# Designing a nanobody against a nucleoside phosphorylase

Our target is the pyrimidine/purine nucleoside phosphorylase of Geobacter sulfurreducens. The site is a set of beta strands and adjoining loops, where aromatic and sulfur-containing side chains sit beside polar and charged ones.

Here is the target: MSEFTNVTIIREANVYFDGGVVSRTVVFPDGTKKTLGIMQPGEYTFTTGAPEIMEILSGELDLKLPGSDAWNRVGGGESFDVPANSSFTMKVLSLTDYCCSFLG

And here is our starting binder, a 118-residue nanobody: EVQLVESGGGLVQPGRSLTLSCAASGFAVRDYFMGWYRQAPGKQRELVAAISNEGTLYADSVKGRFTISRDNAKNSIYLQMNSLRPEDTALYYCARLPSHSEPGLEVWGQGTQVTVSS

Computed backbone of the complex, before any changes:
Amino acid sequence: MSEFTNVTIIREANVYFDGGVVSRTVVFPDGTKKTLGIMQPGEYTFTTGAPEIMEILSGELDLKLPGSDAWNRVGGGESFDVPANSSFTMKVLSLTDYCCSFLG
Amino acid sequence: EVQLVESGGGLVQPGRSLTLSCAASGFAVRDYFMGWYRQAPGKQRELVAAISNEGTLYADSVKGRFTISRDNAKNSIYLQMNSLRPEDTALYYCARLPSHSEPGLEVWGQGTQVTVSS
Repeated sequence: MSEFTNVTIIREANVYFDGGVVSRTVVFPDGTKKTLGIMQPGEYTFTTGAPEIMEILSGELDLKLPGSDAWNRVGGGESFDVPANSSFTMKVLSLTDYCCSFLG
Repeated sequence: EVQLVESGGGLVQPGRSLTLSCAASGFAVRDYFMGWYRQAPGKQRELVAAISNEGTLYADSVKGRFTISRDNAKNSIYLQMNSLRPEDTALYYCARLPSHSEPGLEVWGQGTQVTVSS
């Protein structure tokens, strides 16, 4: 079990792909942000501005990163980094719970 | 006022070519990752191709046959589709791709139908 304390929650949800991915933004006292989200099974491509860390809390997906033709399986308890100004594609195999952190 | 309008779809025979166009308004395509998705009846929407300043990306099923490009002066992106197959039949959508840090980035066009049959 993990928790964030002393944070601001942005009430309006972030909704992507007609509801296939939904998250909420968490703002920490120092002004940094994370998102906590759920992904339904499906294929999703996201872009990055700042580098990101995607932590998979539960679920299973295949990941394709830039510069690779290979898909890599990622499951609960694992994470992956995505470079700045890039993209990544996830083939989500089962309902997935995640935390996304943004690196400045 | 942000808008994407696709055009160029139609009925074509297998083995032929077709070019899809997408005109953007309300933002500059050069500043974003732009892409083409497609959805066939009964199937999930899938990424076909994407383009940004950093390069291009293609789905495995279209690699070597389709080419995404953009014209920043016309604020448009294109999908050149060669060697079309019946399985390429789908509704093709132009999209501005979303990011986790900017939830409002996601924009979709209305779609343009491509039908490949003899």

Every structure and binding effect we discuss is computed, not measured. Residues are numbered sequentially along each chain, without an antibody numbering scheme. The binder meets the target through its framework and its three variable loops, CDR1 to CDR3. Each trial modifies the best design so far, which we call the parent.

## Histidine 100 to tryptophan

We begin in CDR3, where binder His100 hydrogen-bonds to target Glu52 in a pocket lined by Phe46, Met54, Phe88, Tyr98, Cys100 and Phe102. Of the parent and the tryptophan variant, the better predicted binder is the parent.

Tryptophan keeps those partners and reaches target Val21 and Met90, but binder Ser99 and Pro103 lose contacts with target Tyr16 and Asn14, respectively. The double ring probably fits at the expense of the surrounding loop.

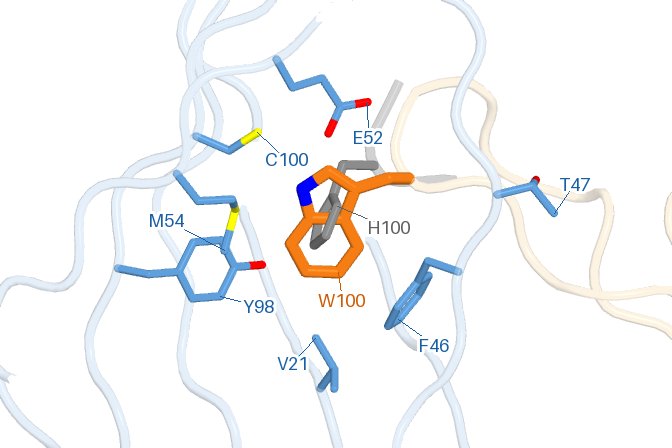
Histidine 100 (gray) to tryptophan (orange), with target residues including Phe46, Glu52 and Met54 in blue. Throughout, dashed lines are the polar contacts of just the one model drawn; a bond that most other predictions lack is treated as absent in the text.

## Proline 98 to histidine

Binder Pro98, also in CDR3, rests against target Tyr16, Phe17 and Phe46 while its backbone hydrogen-bonds to Thr47. Modeling suggests that histidine here greatly loosens binding.

No reliable pose emerges, so we cannot inspect new contacts. Proline's compact, rigid ring may be what shapes the loop against this aromatic patch.

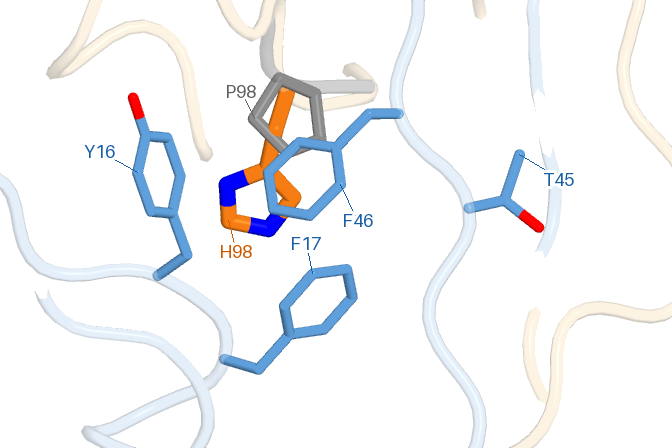
Proline 98 to histidine, beside target Tyr16, Phe17, Thr45 and Phe46.

## Proline 98 to tryptophan

Now the same proline, facing the same aromatic patch, becomes tryptophan. With this change, the predicted interaction is severely undermined.

Again the binder cannot be placed with confidence. Aromatic neighbors do not guarantee room for another aromatic ring, and that may be the trouble here.

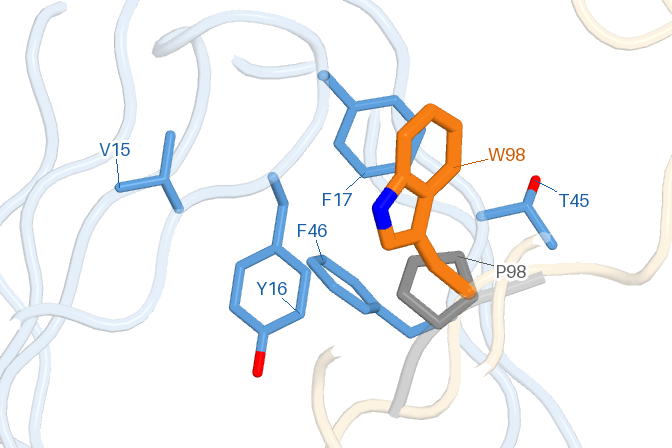
Proline 98 to tryptophan, near target Val15, Tyr16, Phe17 and Phe46.

## Leucine 57 to glutamine and serine 99 to glutamine

Binder Leu57, in CDR2, grazes target Ser87, and the backbone of binder Ser99 bonds to target Tyr16. Our calculations indicate that two glutamines here are roughly neutral toward complex formation, so the parent stays.

Gln57 hydrogen-bonds to target Ser87, while Gln99 trades the Tyr16 bond for contact with target Thr48. Gains and losses plausibly cancel.

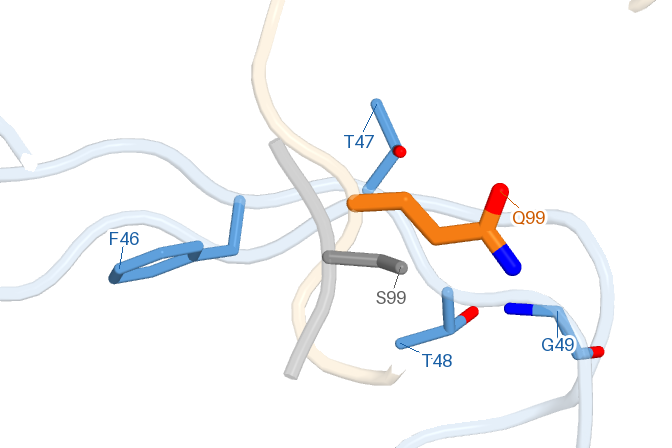
Serine 99 to glutamine, with target Phe46, Thr47, Thr48 and Gly49.

## Histidine 100 to tryptophan and serine 101 to tyrosine

Here we enlarge both the binder's pocket histidine and its neighbor Ser101, which touches target Phe102. Predicted binding versus the parent: much weaker.

Tyr101 adds contacts with target Thr48 and Gly49, but binder Leu97 leaves target Thr47, and binder Ser99 loses its hydrogen bond. Two bulky neighbors may distort CDR3.

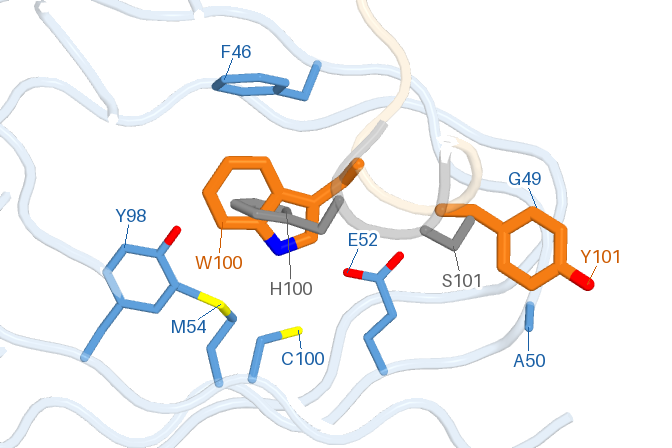
Histidine 100 to tryptophan and serine 101 to tyrosine, near target Phe46, Gly49 and Glu52.

## Leucine 97 to phenylalanine and glutamate 106 to aspartate

These binder residues lie toward opposite ends of CDR3. Leu97 touches target Thr47, while Glu106 leans on target Tyr16 and bonds to the Phe17 backbone. Of the two designs, the parent is the better predicted binder by far.

The variant has no dependable pose. Extra bulk at 97 or shorter reach at 106 could be responsible, and we cannot separate them.

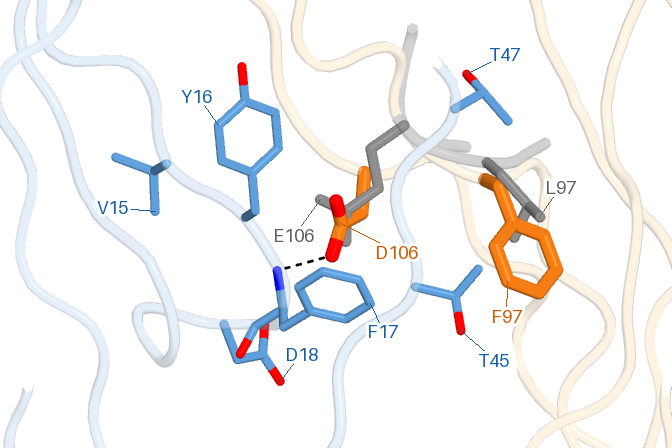
Leucine 97 to phenylalanine and glutamate 106 to aspartate, with target Tyr16, Phe17 and Thr47.

## Histidine 100 to tyrosine

Back in the pocket, tyrosine replaces the histidine that bonds to target Glu52. The modeled complex suggests essentially unchanged binding, and we keep histidine.

Tyrosine gives up that bond but presses against target Glu52 and Met90. Apparently another single ring fits, with added packing perhaps offsetting the loss.

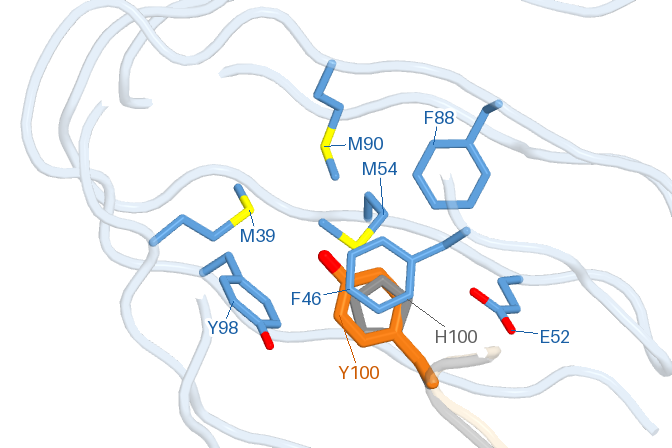
Histidine 100 to tyrosine, among target Phe46, Glu52, Phe88 and Met90.

## Leucine 57 to isoleucine and serine 101 to glutamate

In the parent, Leu57 only brushes target Ser87, and Ser101 sits against target Phe102. With these two changes, the predicted interaction is reinforced, and this variant becomes the parent.

Ile57 still makes little contact. Glu101 keeps target Phe102 and adds a hydrogen bond to the backbone of target Ala50. That longer polar reach is a plausible explanation, although neither change is tested alone.

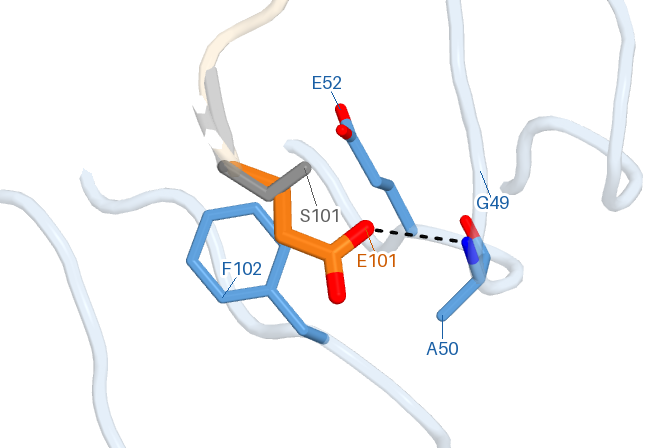
Serine 101 to glutamate, beside target Gly49, Ala50, Glu52 and Phe102.

## Phenylalanine 33 to tyrosine and glutamate 101 to lysine

Binder Phe33, in CDR1, lies against target Thr47, Asn85, Ser86 and Ser87, while binder Glu101 holds the target's Ala50 backbone. Our calculations indicate that this pair of changes strongly disfavors complex formation.

Tyr33 loses target Asn85, and Lys101 loses the backbone bond. Lysine's charged amine cannot accept a hydrogen bond as glutamate can, but either change could contribute.

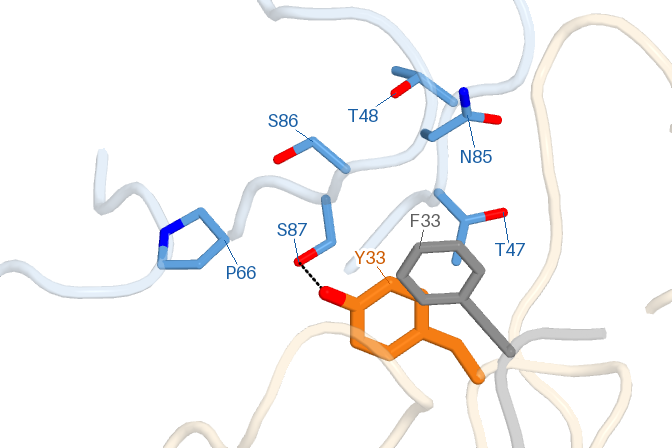
Phenylalanine 33 to tyrosine, with target Thr47, Asn85, Ser86 and Ser87.

## Glutamate 106 to leucine

This trial swaps a charged binder side chain, touching target Tyr16 and bonded to the Phe17 backbone, for a hydrophobic one. Expected binding versus the parent: far weaker.

Leucine finds no lasting contact with the target. Despite the aromatic surroundings, this position seems to depend on its hydrogen bond.

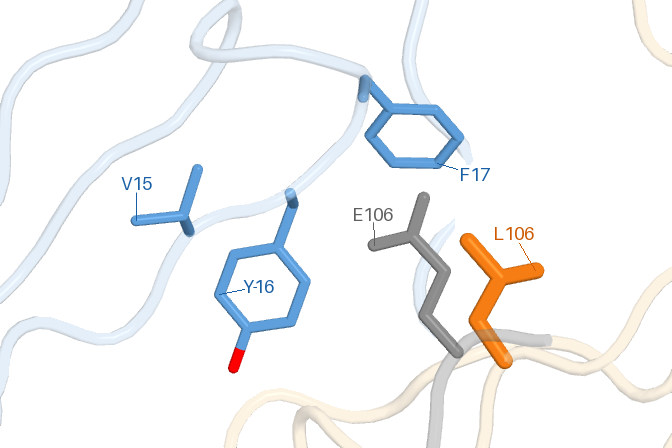
Glutamate 106 to leucine, near target Val15, Tyr16 and Phe17.

## Proline 98 to glutamine and histidine 100 to tryptophan

Next we change both the binder's proline on the aromatic patch and its histidine in the pocket. Between parent and variant, the prediction favors the parent by a wide margin.

Gln98 keeps proline's partners and Trp100 adds hydrogen bonds, though binder framework residues Tyr37 and Gln44 lose target Phe17 and Pro41. These contacts do not readily explain so large a drop; lost loop rigidity may contribute.

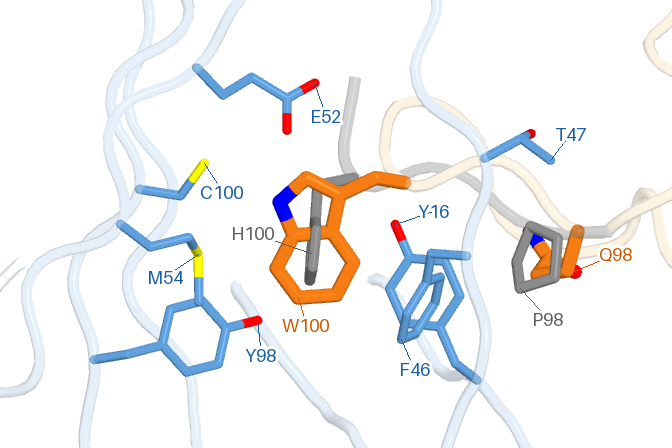
Proline 98 to glutamine and histidine 100 to tryptophan, with target Tyr16, Phe46, Thr47 and Glu52.

## Histidine 100 to proline

In the current parent, His100 touches target Phe46, Glu52, Phe88, Tyr98, Cys100 and Phe102. The modeled complex suggests that proline sharply loosens binding.

Its backbone bonds to target Tyr16, but it no longer reaches target Tyr98 or Cys100. Proline probably underfills the pocket and may constrain the loop awkwardly.

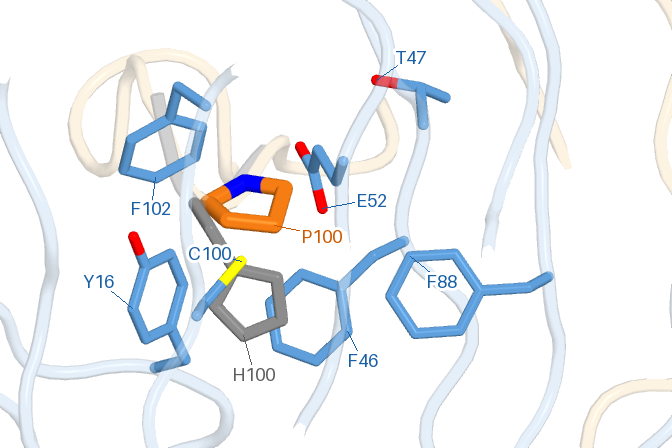
Histidine 100 to proline, among target Tyr16, Phe46, Phe88 and Phe102.

## Phenylalanine 33 to glycine

Now we remove the CDR1 ring that covers target Thr47 and Asn85 through Ser87. As a result, the modeled interaction is reinforced, and we carry glycine forward in the new parent.

The Gly33 backbone hydrogen-bonds to target Thr47. In CDR2, binder Ser52 meets target Ser86, and binder Asn53 pairs backbones with target Asn85. Some framework contacts go, but removing the ring appears to let CDR2 settle closer.

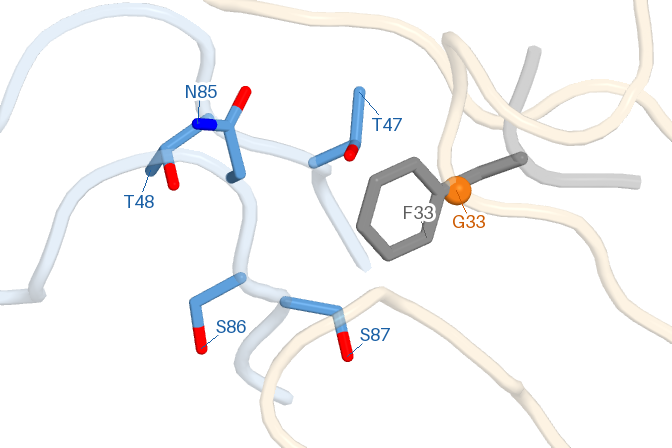
Phenylalanine 33 to glycine, beside target Thr47, Asn85, Ser86 and Ser87.

## Histidine 100 to phenylalanine and glutamate 101 to aspartate

Here the binder's pocket ring becomes nonpolar, and the acid that reaches target Ala50 becomes shorter. Our calculations indicate that the combination disfavors complex formation.

Phe100 touches more of the pocket. Asp101 keeps the backbone bond but sits near the negative charge of target Glu52, and binder Gly33 loses its hydrogen bond. Repulsion may matter, though we cannot rule out the ring.

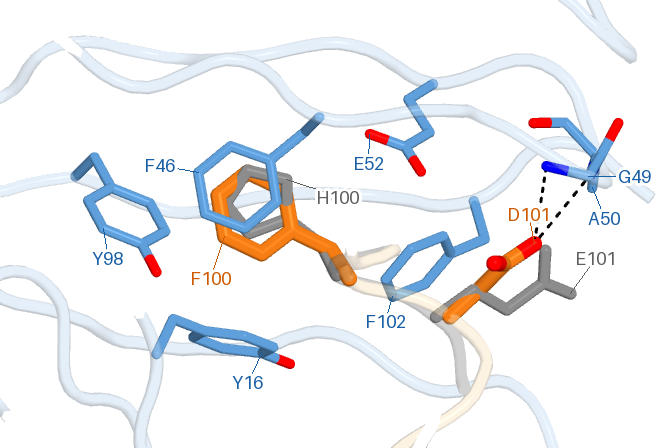
Histidine 100 to phenylalanine and glutamate 101 to aspartate, with target Phe46, Ala50 and Glu52.

## Leucine 97 to arginine

Binder Leu97 now nestles against target Thr45 and Thr47. Arginine versus the parent, in predicted binding: much weaker.

No convincing complex emerges. A long, charged side chain presumably suits this spot poorly, since burying a charge is costly.

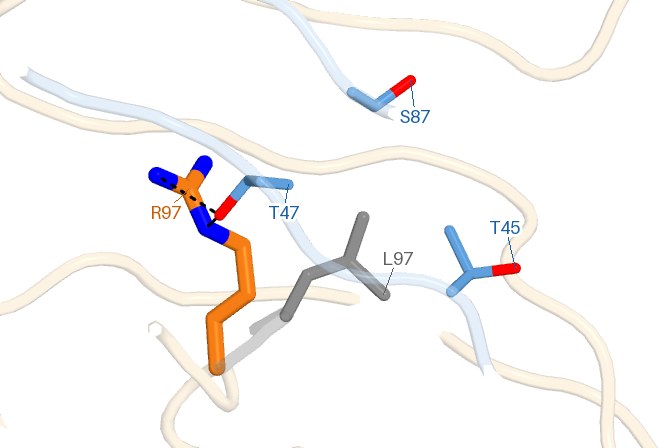
Leucine 97 to arginine, near target Thr45, Thr47 and Ser87.

## Tyrosine 32 to phenylalanine and threonine 56 to phenylalanine

Binder Tyr32, in CDR1, skims target Thr47, while binder Thr56, in CDR2, pairs backbones with target Gly67. Of parent and variant, neither is the clearly better predicted binder, so the parent stays.

Phe32 makes no persistent contact, and Phe56 keeps the backbone bond. Neither side chain seems to contribute much.

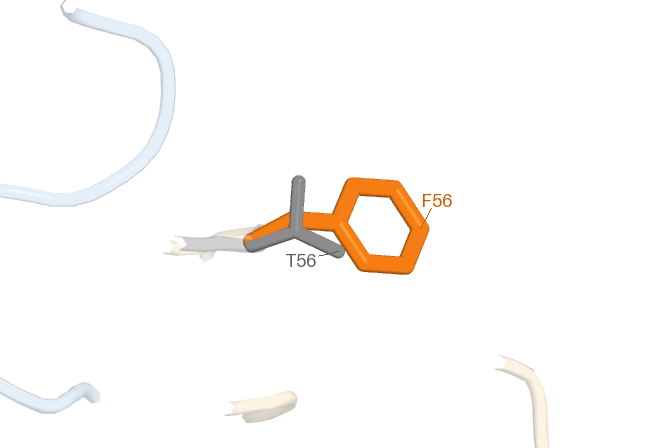
Threonine 56 to phenylalanine, with no target residue close enough to draw.

## Glycine 33 to asparagine

Binder Gly33 meets target Thr47 through its backbone, and we give it a polar side chain. With asparagine, the computed interaction is badly undermined.

Asn33 touches target Thr47 and bonds to the Ser86 backbone, but binder Ser52 and Asn53 lose contacts with target Ser86 and Asn85. Even a modest side chain seems to hold CDR2 away.

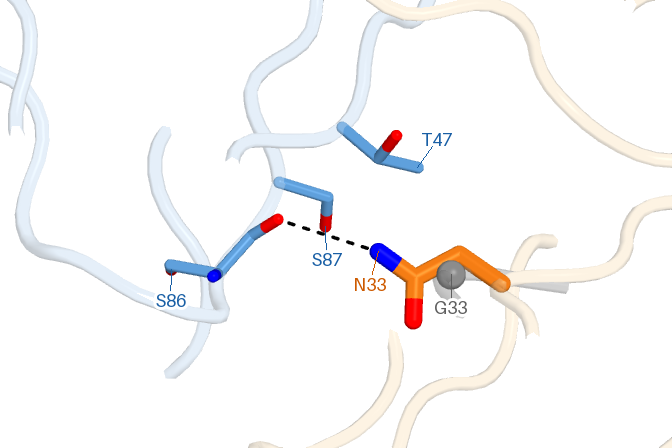
Glycine 33 to asparagine, beside target Thr47, Ser86 and Ser87.

## What this target wants from a binder

The best design in the series combines phenylalanine 33 to glycine, leucine 57 to isoleucine and serine 101 to glutamate. It is predicted to bind far better than the start, with a confidently modeled interface.

Here is its sequence: EVQLVESGGGLVQPGRSLTLSCAASGFAVRDYGMGWYRQAPGKQRELVAAISNEGTIYADSVKGRFTISRDNAKNSIYLQMNSLRPEDTALYYCARLPSHEEPGLEVWGQGTQVTVSS

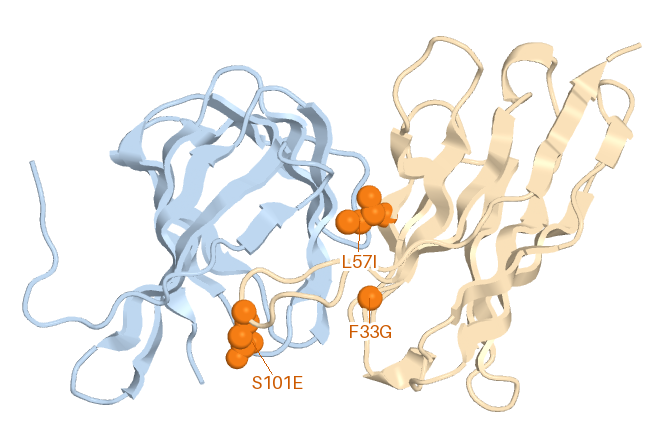
The final complex, with the target pale blue, the binder pale orange and side chains that differ from the start as orange spheres.

The predictions favor a binder anchored by CDR3: leucine at 97 against the target's threonines, proline at 98 on the aromatic patch, and histidine or tyrosine at 100 in the pocket. They favor glutamates reaching the target's backbone from 106 and probably 101, although the evidence for 101 comes from paired changes.

They also favor glycine at binder position 33, apparently to make room for CDR2. In the final model, that loop bonds to the backbones of target Asn85 and Gly67, and its Ile57 lies against target Lys64 through Pro66, Ser87 and Phe88. Binder framework residues Asp60 and Lys63 add salt bridges to target Lys64 and Asp69.

On the binder, the predictions argue against replacing Pro98, and against tryptophan or proline at 100, arginine at 97, leucine at 106 and added bulk at 33. Above all, they favor side chains that let the neighboring loops sit well, even over those that touch more of the target themselves.